The target was the outer membrane lipoprotein-sorting protein from an unclassified Desulfofustis.

Target sequence: MRIHHLAILVLLTTLLPISAGWAEDLEDGFMGYQWGSDISKYPGLKQLYSKGGLTFYASPGESYALEDMTIGDVIYGFYRGKFYAVYINLDTLEKYDAVERIMKVKYGLPDHKSSAKENLFTYKWKYRDVTIKLKRDQLQGSMKVAFYHEPTSNGLDQERRLIEIETSDQFFPLEKKENIDMVPFLDFWDMR

Starting minibinder: MTFREKLKEFLRNSSPEFREEMARLVLGNEDADELFEKIESMSDKDVEILYYFAYYYYRFYFR

This is the structural model for those sequences.
Amino acid sequence: MRIHHLAILVLLTTLLPISAGWAEDLEDGFMGYQWGSDISKYPGLKQLYSKGGLTFYASPGESYALEDMTIGDVIYGFYRGKFYAVYINLDTLEKYDAVERIMKVKYGLPDHKSSAKENLFTYKWKYRDVTIKLKRDQLQGSMKVAFYHEPTSNGLDQERRLIEIETSDQFFPLEKKENIDMVPFLDFWDMR
Amino acid sequence: MTFREKLKEFLRNSSPEFREEMARLVLGNEDADELFEKIESMSDKDVEILYYFAYYYYRFYFR
Repeated sequence: MRIHHLAILVLLTTLLPISAGWAEDLEDGFMGYQWGSDISKYPGLKQLYSKGGLTFYASPGESYALEDMTIGDVIYGFYRGKFYAVYINLDTLEKYDAVERIMKVKYGLPDHKSSAKENLFTYKWKYRDVTIKLKRDQLQGSMKVAFYHEPTSNGLDQERRLIEIETSDQFFPLEKKENIDMVPFLDFWDMR
Repeated sequence: MTFREKLKEFLRNSSPEFREEMARLVLGNEDADELFEKIESMSDKDVEILYYFAYYYYRFYFR
């Protein structure tokens, strides 16, 4: 029942002059969050993880409508304090199919890539400065969609490459305590 | 309920595999008992962060 209070907060946020509405253009942001805006504009976000210039947040209790379905598993990515990415877990095939259909209607035919080694299938759209990736793990069945604003994350690929060199994320054998701060969201983020 | 109590309850109700993964991420080992000990010594702020991390990590990778 308290979900109504969180929905009211989301609605009030969308009424602010900057927070965008239902028909927002993806070029400007995502669902009331503006690309490149400072984390300080969103005091309700809860920190999940921080490493280097990357910090990831969630908004517990916030959800979005996807047709007659509800999307509640959303992570917001900030690079050097600026909003650059959204990561969404799609927990049913129906949600995956709906996202695929909606993205194809709105943004046209995607590029696609299949990795037999990683058992991943990826659709990719580019809409102005935003990259959209829809992924499906063909063995474990996980399905995710991400939105990535390239100008706000300028230099992120270089910084990430340096971090990987310094901290080594080799699966075996790693025993560094620093790996405690590594969030698997980097694997999701790496879906570029 | 405190975030420390929420986190411990979440982990106790999770699978052994998830607890071992959390120990791997937090401690660099697979020792769930040591993970619970670590949680008792963490600051309240760090416990809140770990709670939300564990919750969303579970939903993205273990659910």

Every structure and outcome here was computed, not measured in an assay.

## Trial 1: F60N and R63L

Binder F60 lay against target D73, I75, Y87, I88, N89 and K144, and binder R63 formed a salt bridge with target D73. With F60N and R63L in place, the binder was predicted to fall far below the starting design, which remained the baseline. No reliable pose emerged. Losing the well-packed ring was a plausible cause, though the salt bridge went too.

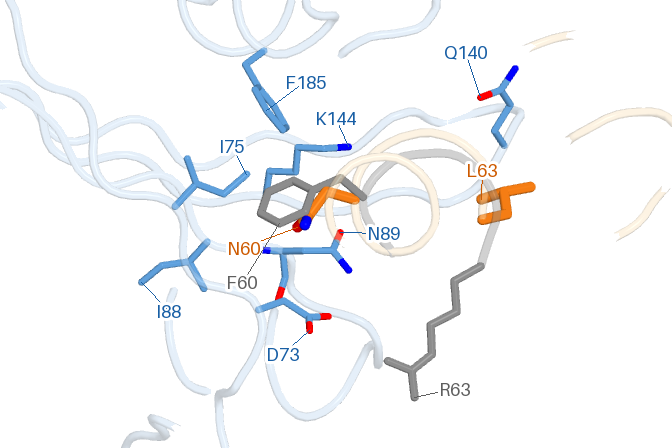
F60N and R63L overlaid on the earlier pose near target D73, I75 and N89, with old side chains gray, new ones orange and target residues blue. Throughout, dashed lines are the polar contacts of just the one model drawn; only those that persist from model to model count as bonds in the text.

## Trial 2: F60W

F60W enlarged the same ring, beside target I75 and Y87. As I read the prediction, this was a large gain for binding, and it became the baseline. Tryptophan kept most of the packing and hydrogen-bonded to the backbone of target D73. The pose shifted, bringing binder L25 against target M182. The indole probably suited this site by offering both a broad face and a hydrogen-bond donor.

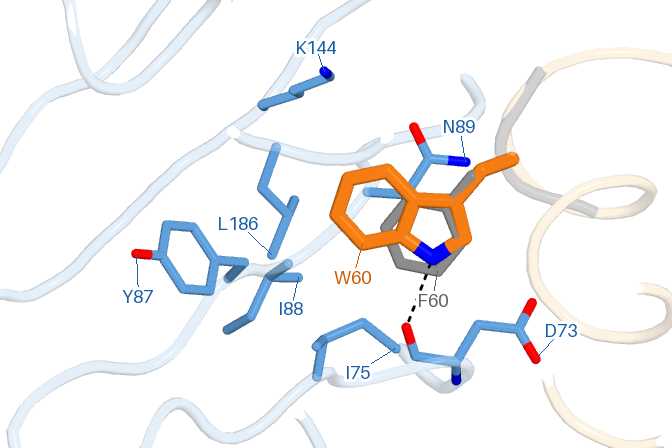
F60W among target D73, I75, Y87 and N89, with the old binder overlaid on the new pose.

## Trial 3: Y56D and Y61A

Binder Y56 covered target L48, A58, D73 and I75, while binder Y61 hydrogen-bonded to target K144 and the F185 backbone. Placed in the baseline, Y56D and Y61A seemed highly unfavorable to predicted binding and were dropped. The binder could not be placed with confidence. Two rings were lost at once, and aspartate was probably a poor match for a largely nonpolar patch bordered by an acid.

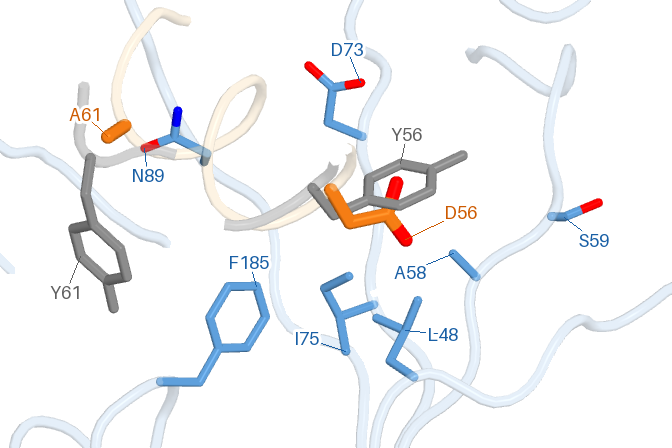
Y56D and Y61A overlaid on the earlier pose near target L48, D73, I75 and F185.

## Trial 4: E17A and Y61N

Binder E17 had no lasting target contact, and binder Y61 still engaged target K144 and F185. Modelled engagement of the target intensified with E17A and Y61N, and both were carried forward. In a shifted pose, N61 hydrogen-bonded to the backbone of target L174 and K176. Binder W60 gained packing against target F172 and L174, although binder R63 lost its salt bridges. The short amide may have fitted this target loop better, but it was not tested alone.

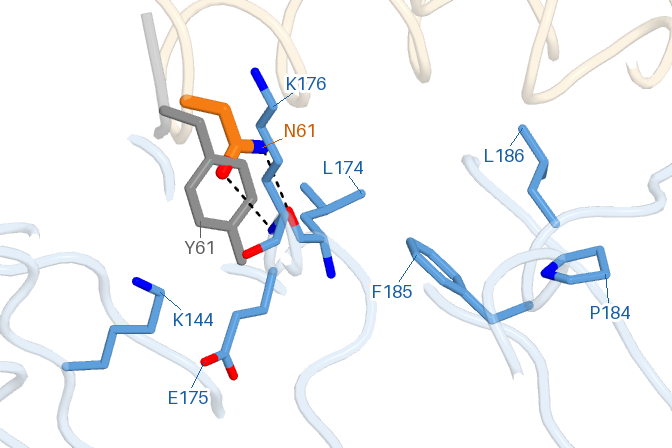
Y61N near target K144, L174, K176 and F185.

## Trial 5: K38M and I49R

Binder K38 made no consistent contact, whereas binder I49 rested on target Q47 and L48. K38M with I49R was predicted to impair binding severely, so the baseline stood. Arginine reached only target Q47, and as the pose moved, binder F53 and Y57 left target L174. A long, charged side chain may have disrupted the nonpolar fit against target L48, though K38M could have contributed.

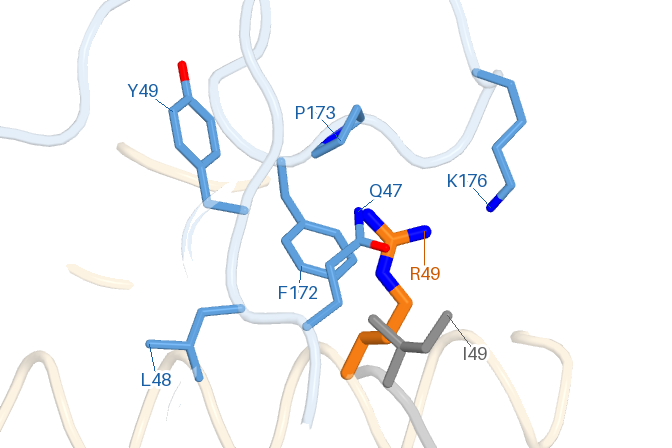
I49R beside target Q47, L48 and Y49.

## Trial 6: L50V and Y52W

Binder L50 had no regular partner, and binder Y52 lay against target K46 and P60. The call for L50V with Y52W was that predicted binding stayed roughly flat, and the pair was not adopted. W52 kept the same partners, while V50 met target F188 and W189. The added contacts brought no evident benefit.

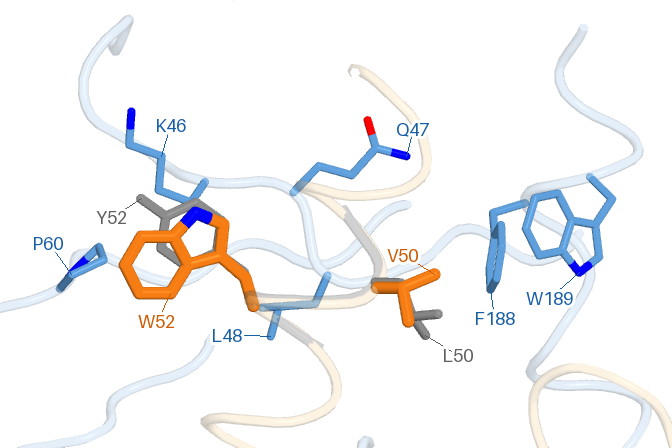
Y52W and L50V with target K46, P60, F188 and W189.

## Trial 7: V26Y, Y52E, W60E and N61Y

Binder V26 had no stable contact. Binder Y52 touched target K46 and P60, binder W60 filled the site around target I75, and binder N61 held the target loop at L174 and K176. With all four edits in place, the binder appeared to underperform the baseline greatly in predicted binding, and none was kept. There was no dependable pose. Swapping two aromatics for acids probably removed important packing and put negative charge near target D73.

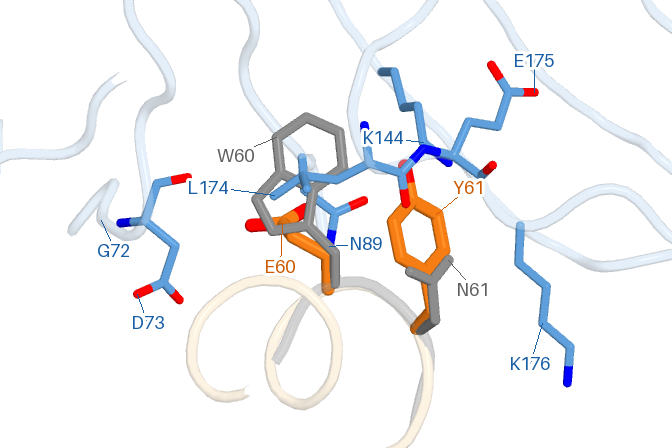
W60E and N61Y overlaid on the earlier pose near target D73, N89, L174 and K176.

## Trial 8: R59F and R63K

Binder R59 formed a salt bridge with target D73, which binder R63 only grazed. I read R59F with R63K as a large loss for predicted binding, and the baseline was retained. F59 made a backbone hydrogen bond to target N89, K63 found no lasting partner, and binder W60 lost its hydrogen bond to target D73. The missing charge pair was a likely cause.

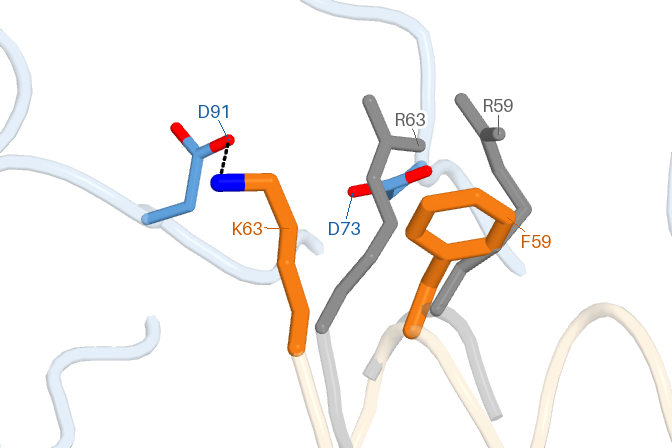
R59F and R63K near target D73 and D91.

## Trial 9: R59K and F62S

Binder R59 paired with target D73, and binder F62 leaned on target K176. R59K and F62S seemed strongly unfavorable to computed binding and were discarded. Lysine preserved the salt bridge, but serine lost the contact with target K176. Either that packing mattered or lysine was an inadequate substitute for arginine; the trial could not separate the two.

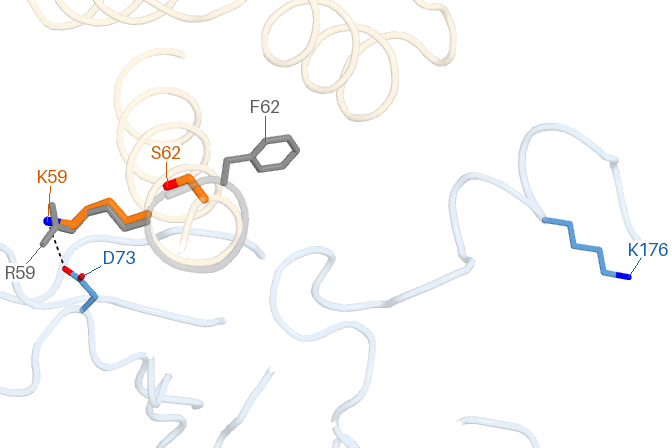
R59K and F62S with target D73 and K176.

## Trial 10: R59N

R59N changed only the binder arginine paired with target D73. Predicted engagement of the target waned sharply, and the baseline stayed. No trustworthy pose was found. This isolated the importance of R59, presumably because a short, neutral amide supplied neither its reach nor its charge.

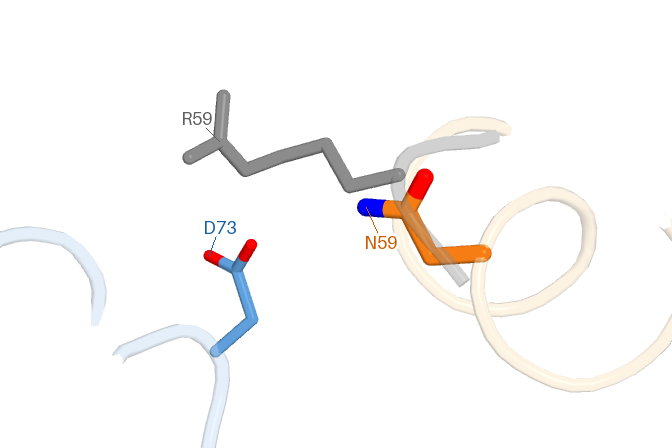
R59N beside target D73.

## Trial 11: Y52T

Y52T replaced the binder ring lying against target K46 and P60. The edit was expected to impair binding greatly and was set aside. Threonine touched target L48 instead, and the pose shifted, costing binder I49, W60 and F62 some of their contacts. The ring may have helped seat the whole helix.

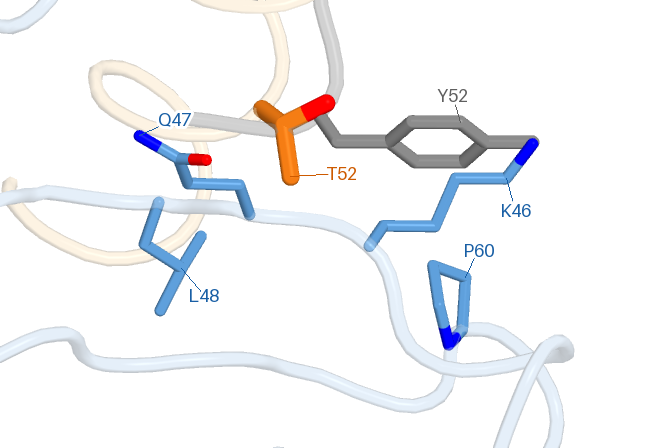
Y52T near target K46, L48 and P60.

## Trial 12: F3Y, N13D, E20R and Y52W

Binder F3, N13 and E20 had no persistent contacts, while binder Y52 met target K46 and P60. The call for these four edits was that predicted binding went up, and all entered the baseline. W52 kept its partners, Y3 brushed target K46, and D13 and R20 remained unengaged. Elsewhere, binder L25 gained packing against target F185 and L186 and a backbone hydrogen bond with the latter. The contacts did not reveal which edit was responsible, and Y52W had brought no gain alongside L50V.

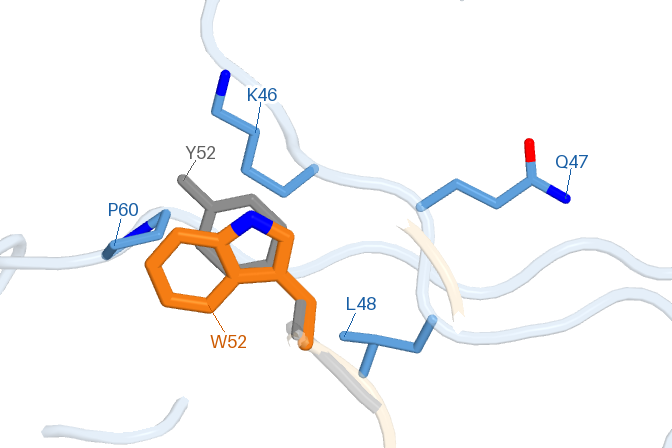
Y52W beside target K46 and P60.

## Trial 13: L25M and N29P

Binder L25 held target F185 and L186 through packing and backbone hydrogen bonds, and binder N29 skimmed target M182. With L25M and N29P in place, the binder was predicted to underperform the baseline, which was kept. M25 only grazed target P184, and P29 had no steady partner. Either methionine's different shape or proline's constraint on the binder loop could have undone the backbone pairing.

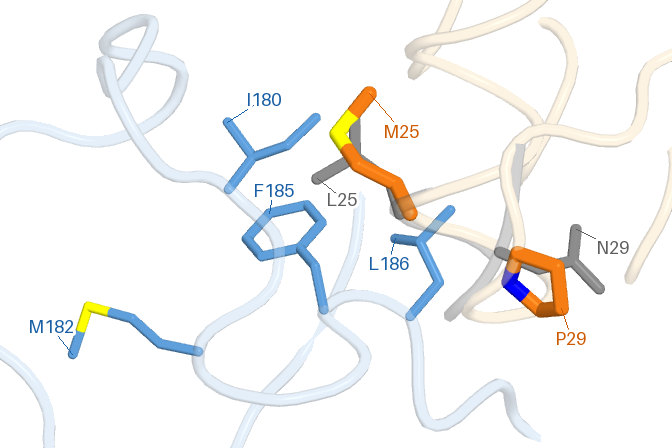
L25M and N29P near target M182, F185 and L186.

## Trial 14: I49Q and W60F

Binder I49 touched target Q47, L48 and F188, and binder W60 sat in its pocket, hydrogen-bonded to target D73. To my eye, I49Q with W60F was close to a non-event for predicted binding, and the baseline held. F60 kept much of the packing but lost the hydrogen bond, while Q49 bonded to the backbone of target L48 and D187. Those new bonds may have offset the smaller ring.

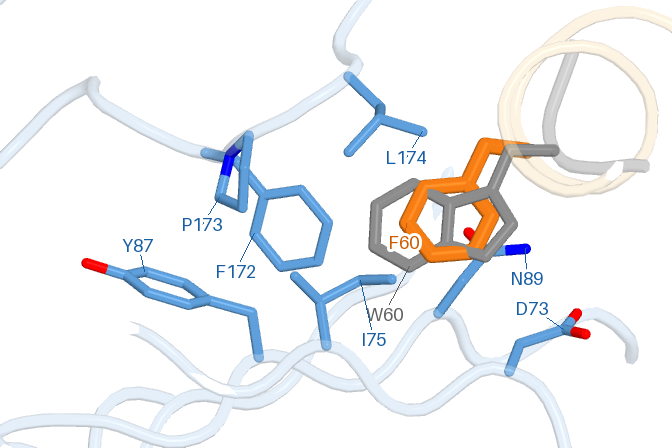
W60F among target D73, I75, Y87, F172 and L174.

## Trial 15: W52Y and W60F

These edits restored the starting residues where binder W52 met target K46 and P60 and binder W60 met the pocket around target I75. Together they seemed unfavorable to modelled binding, so both tryptophans stayed. Y52 kept the same partners, but F60 again lacked the hydrogen bond and the contact with target Y87. The pose shifted, parting binder L25 from target L186. The result was consistent with a preference for W60, although W52Y may have shared the cost.

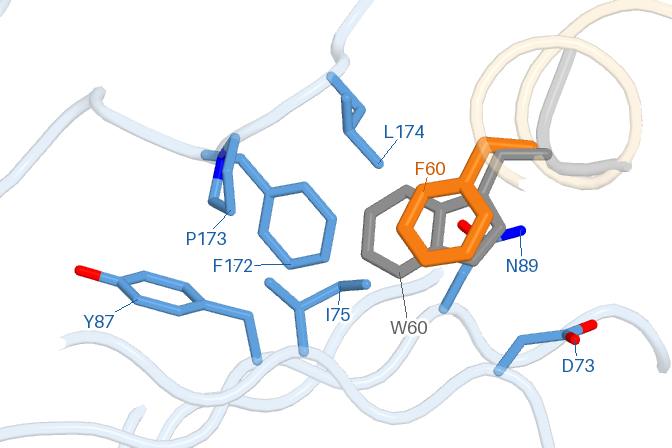
W60F with target D73, Y87, N89 and F172.

## Trial 16: R59H

R59H replaced the binder's salt-bridge partner for target D73. Computed engagement of the target waned steeply, and arginine was retained. Histidine made only a backbone hydrogen bond to target N89, and in the shifted pose binder L25 lost its backbone pairing. Being shorter and mostly neutral, histidine probably could not satisfy the acid.

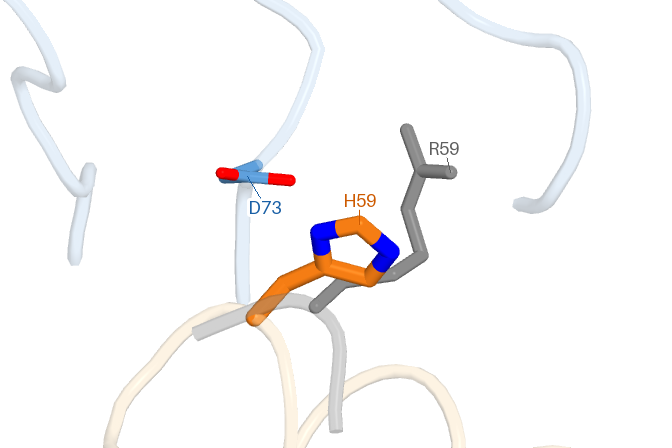
R59H beside target D73.

## Trial 17: G28I

G28I added a side chain to a binder loop residue that lightly touched target M182, V183 and P184. It was predicted to impair binding and was not kept. Isoleucine met target K176 and D181, but the pose moved and binder L25 lost its hydrogen bonds to target F185 and L186. Glycine's small size or flexibility probably allowed that close approach.

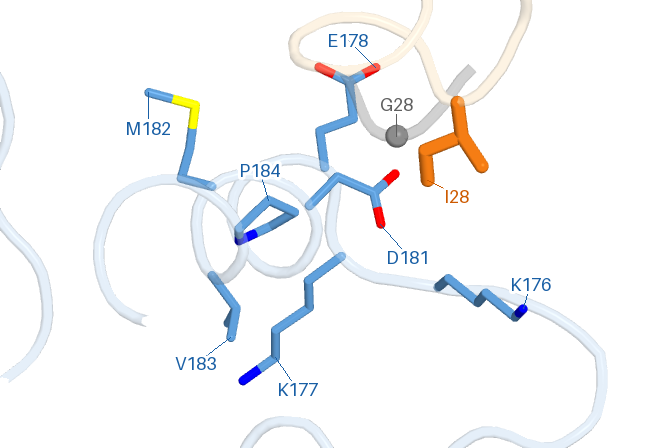
G28I near target K176, D181, M182 and P184.

## The resulting design

The best design came from trial 12 and carried F3Y, N13D, E17A, E20R, Y52W, F60W and Y61N. It was predicted to bind far better than the start, with a confidently modelled interface.

Final sequence: MTYREKLKEFLRDSSPAFRREMARLVLGNEDADELFEKIESMSDKDVEILYWFAYYYYRWNFR

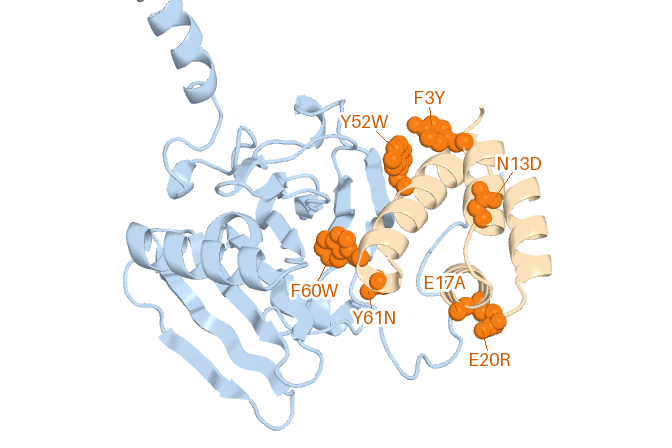
The final complex, with the target pale blue, the binder pale orange and side chains that differ from the start as orange spheres.

The predictions favored an aromatic-rich face on the binder's fourth helix. Single edits gave the firmest support to three features: arginine at 59 to pair with target D73, an aromatic ring at 52 against target K46 and P60, and tryptophan at 60 to pack by target I75 and Y87 and bond to the D73 backbone. Phenylalanine at 60 kept pace only when accompanied by I49Q.

Combined edits suggested, less firmly, keeping binder Y56 over target L48 and I75, a small amide at 61 for the target's L174 and K176 backbone, and binder F62 against target K176. At binder position 49, isoleucine or glutamine appeared acceptable. Outside that helix, the predictions favored binder L25 and G28, which seemed to support backbone pairing with target F185 and L186.

They disfavored replacing binder R59, putting small polar or acidic residues at 52, 56 or 60, introducing arginine at 49, and adding bulk or rigidity to the binder loop at 28 and 29.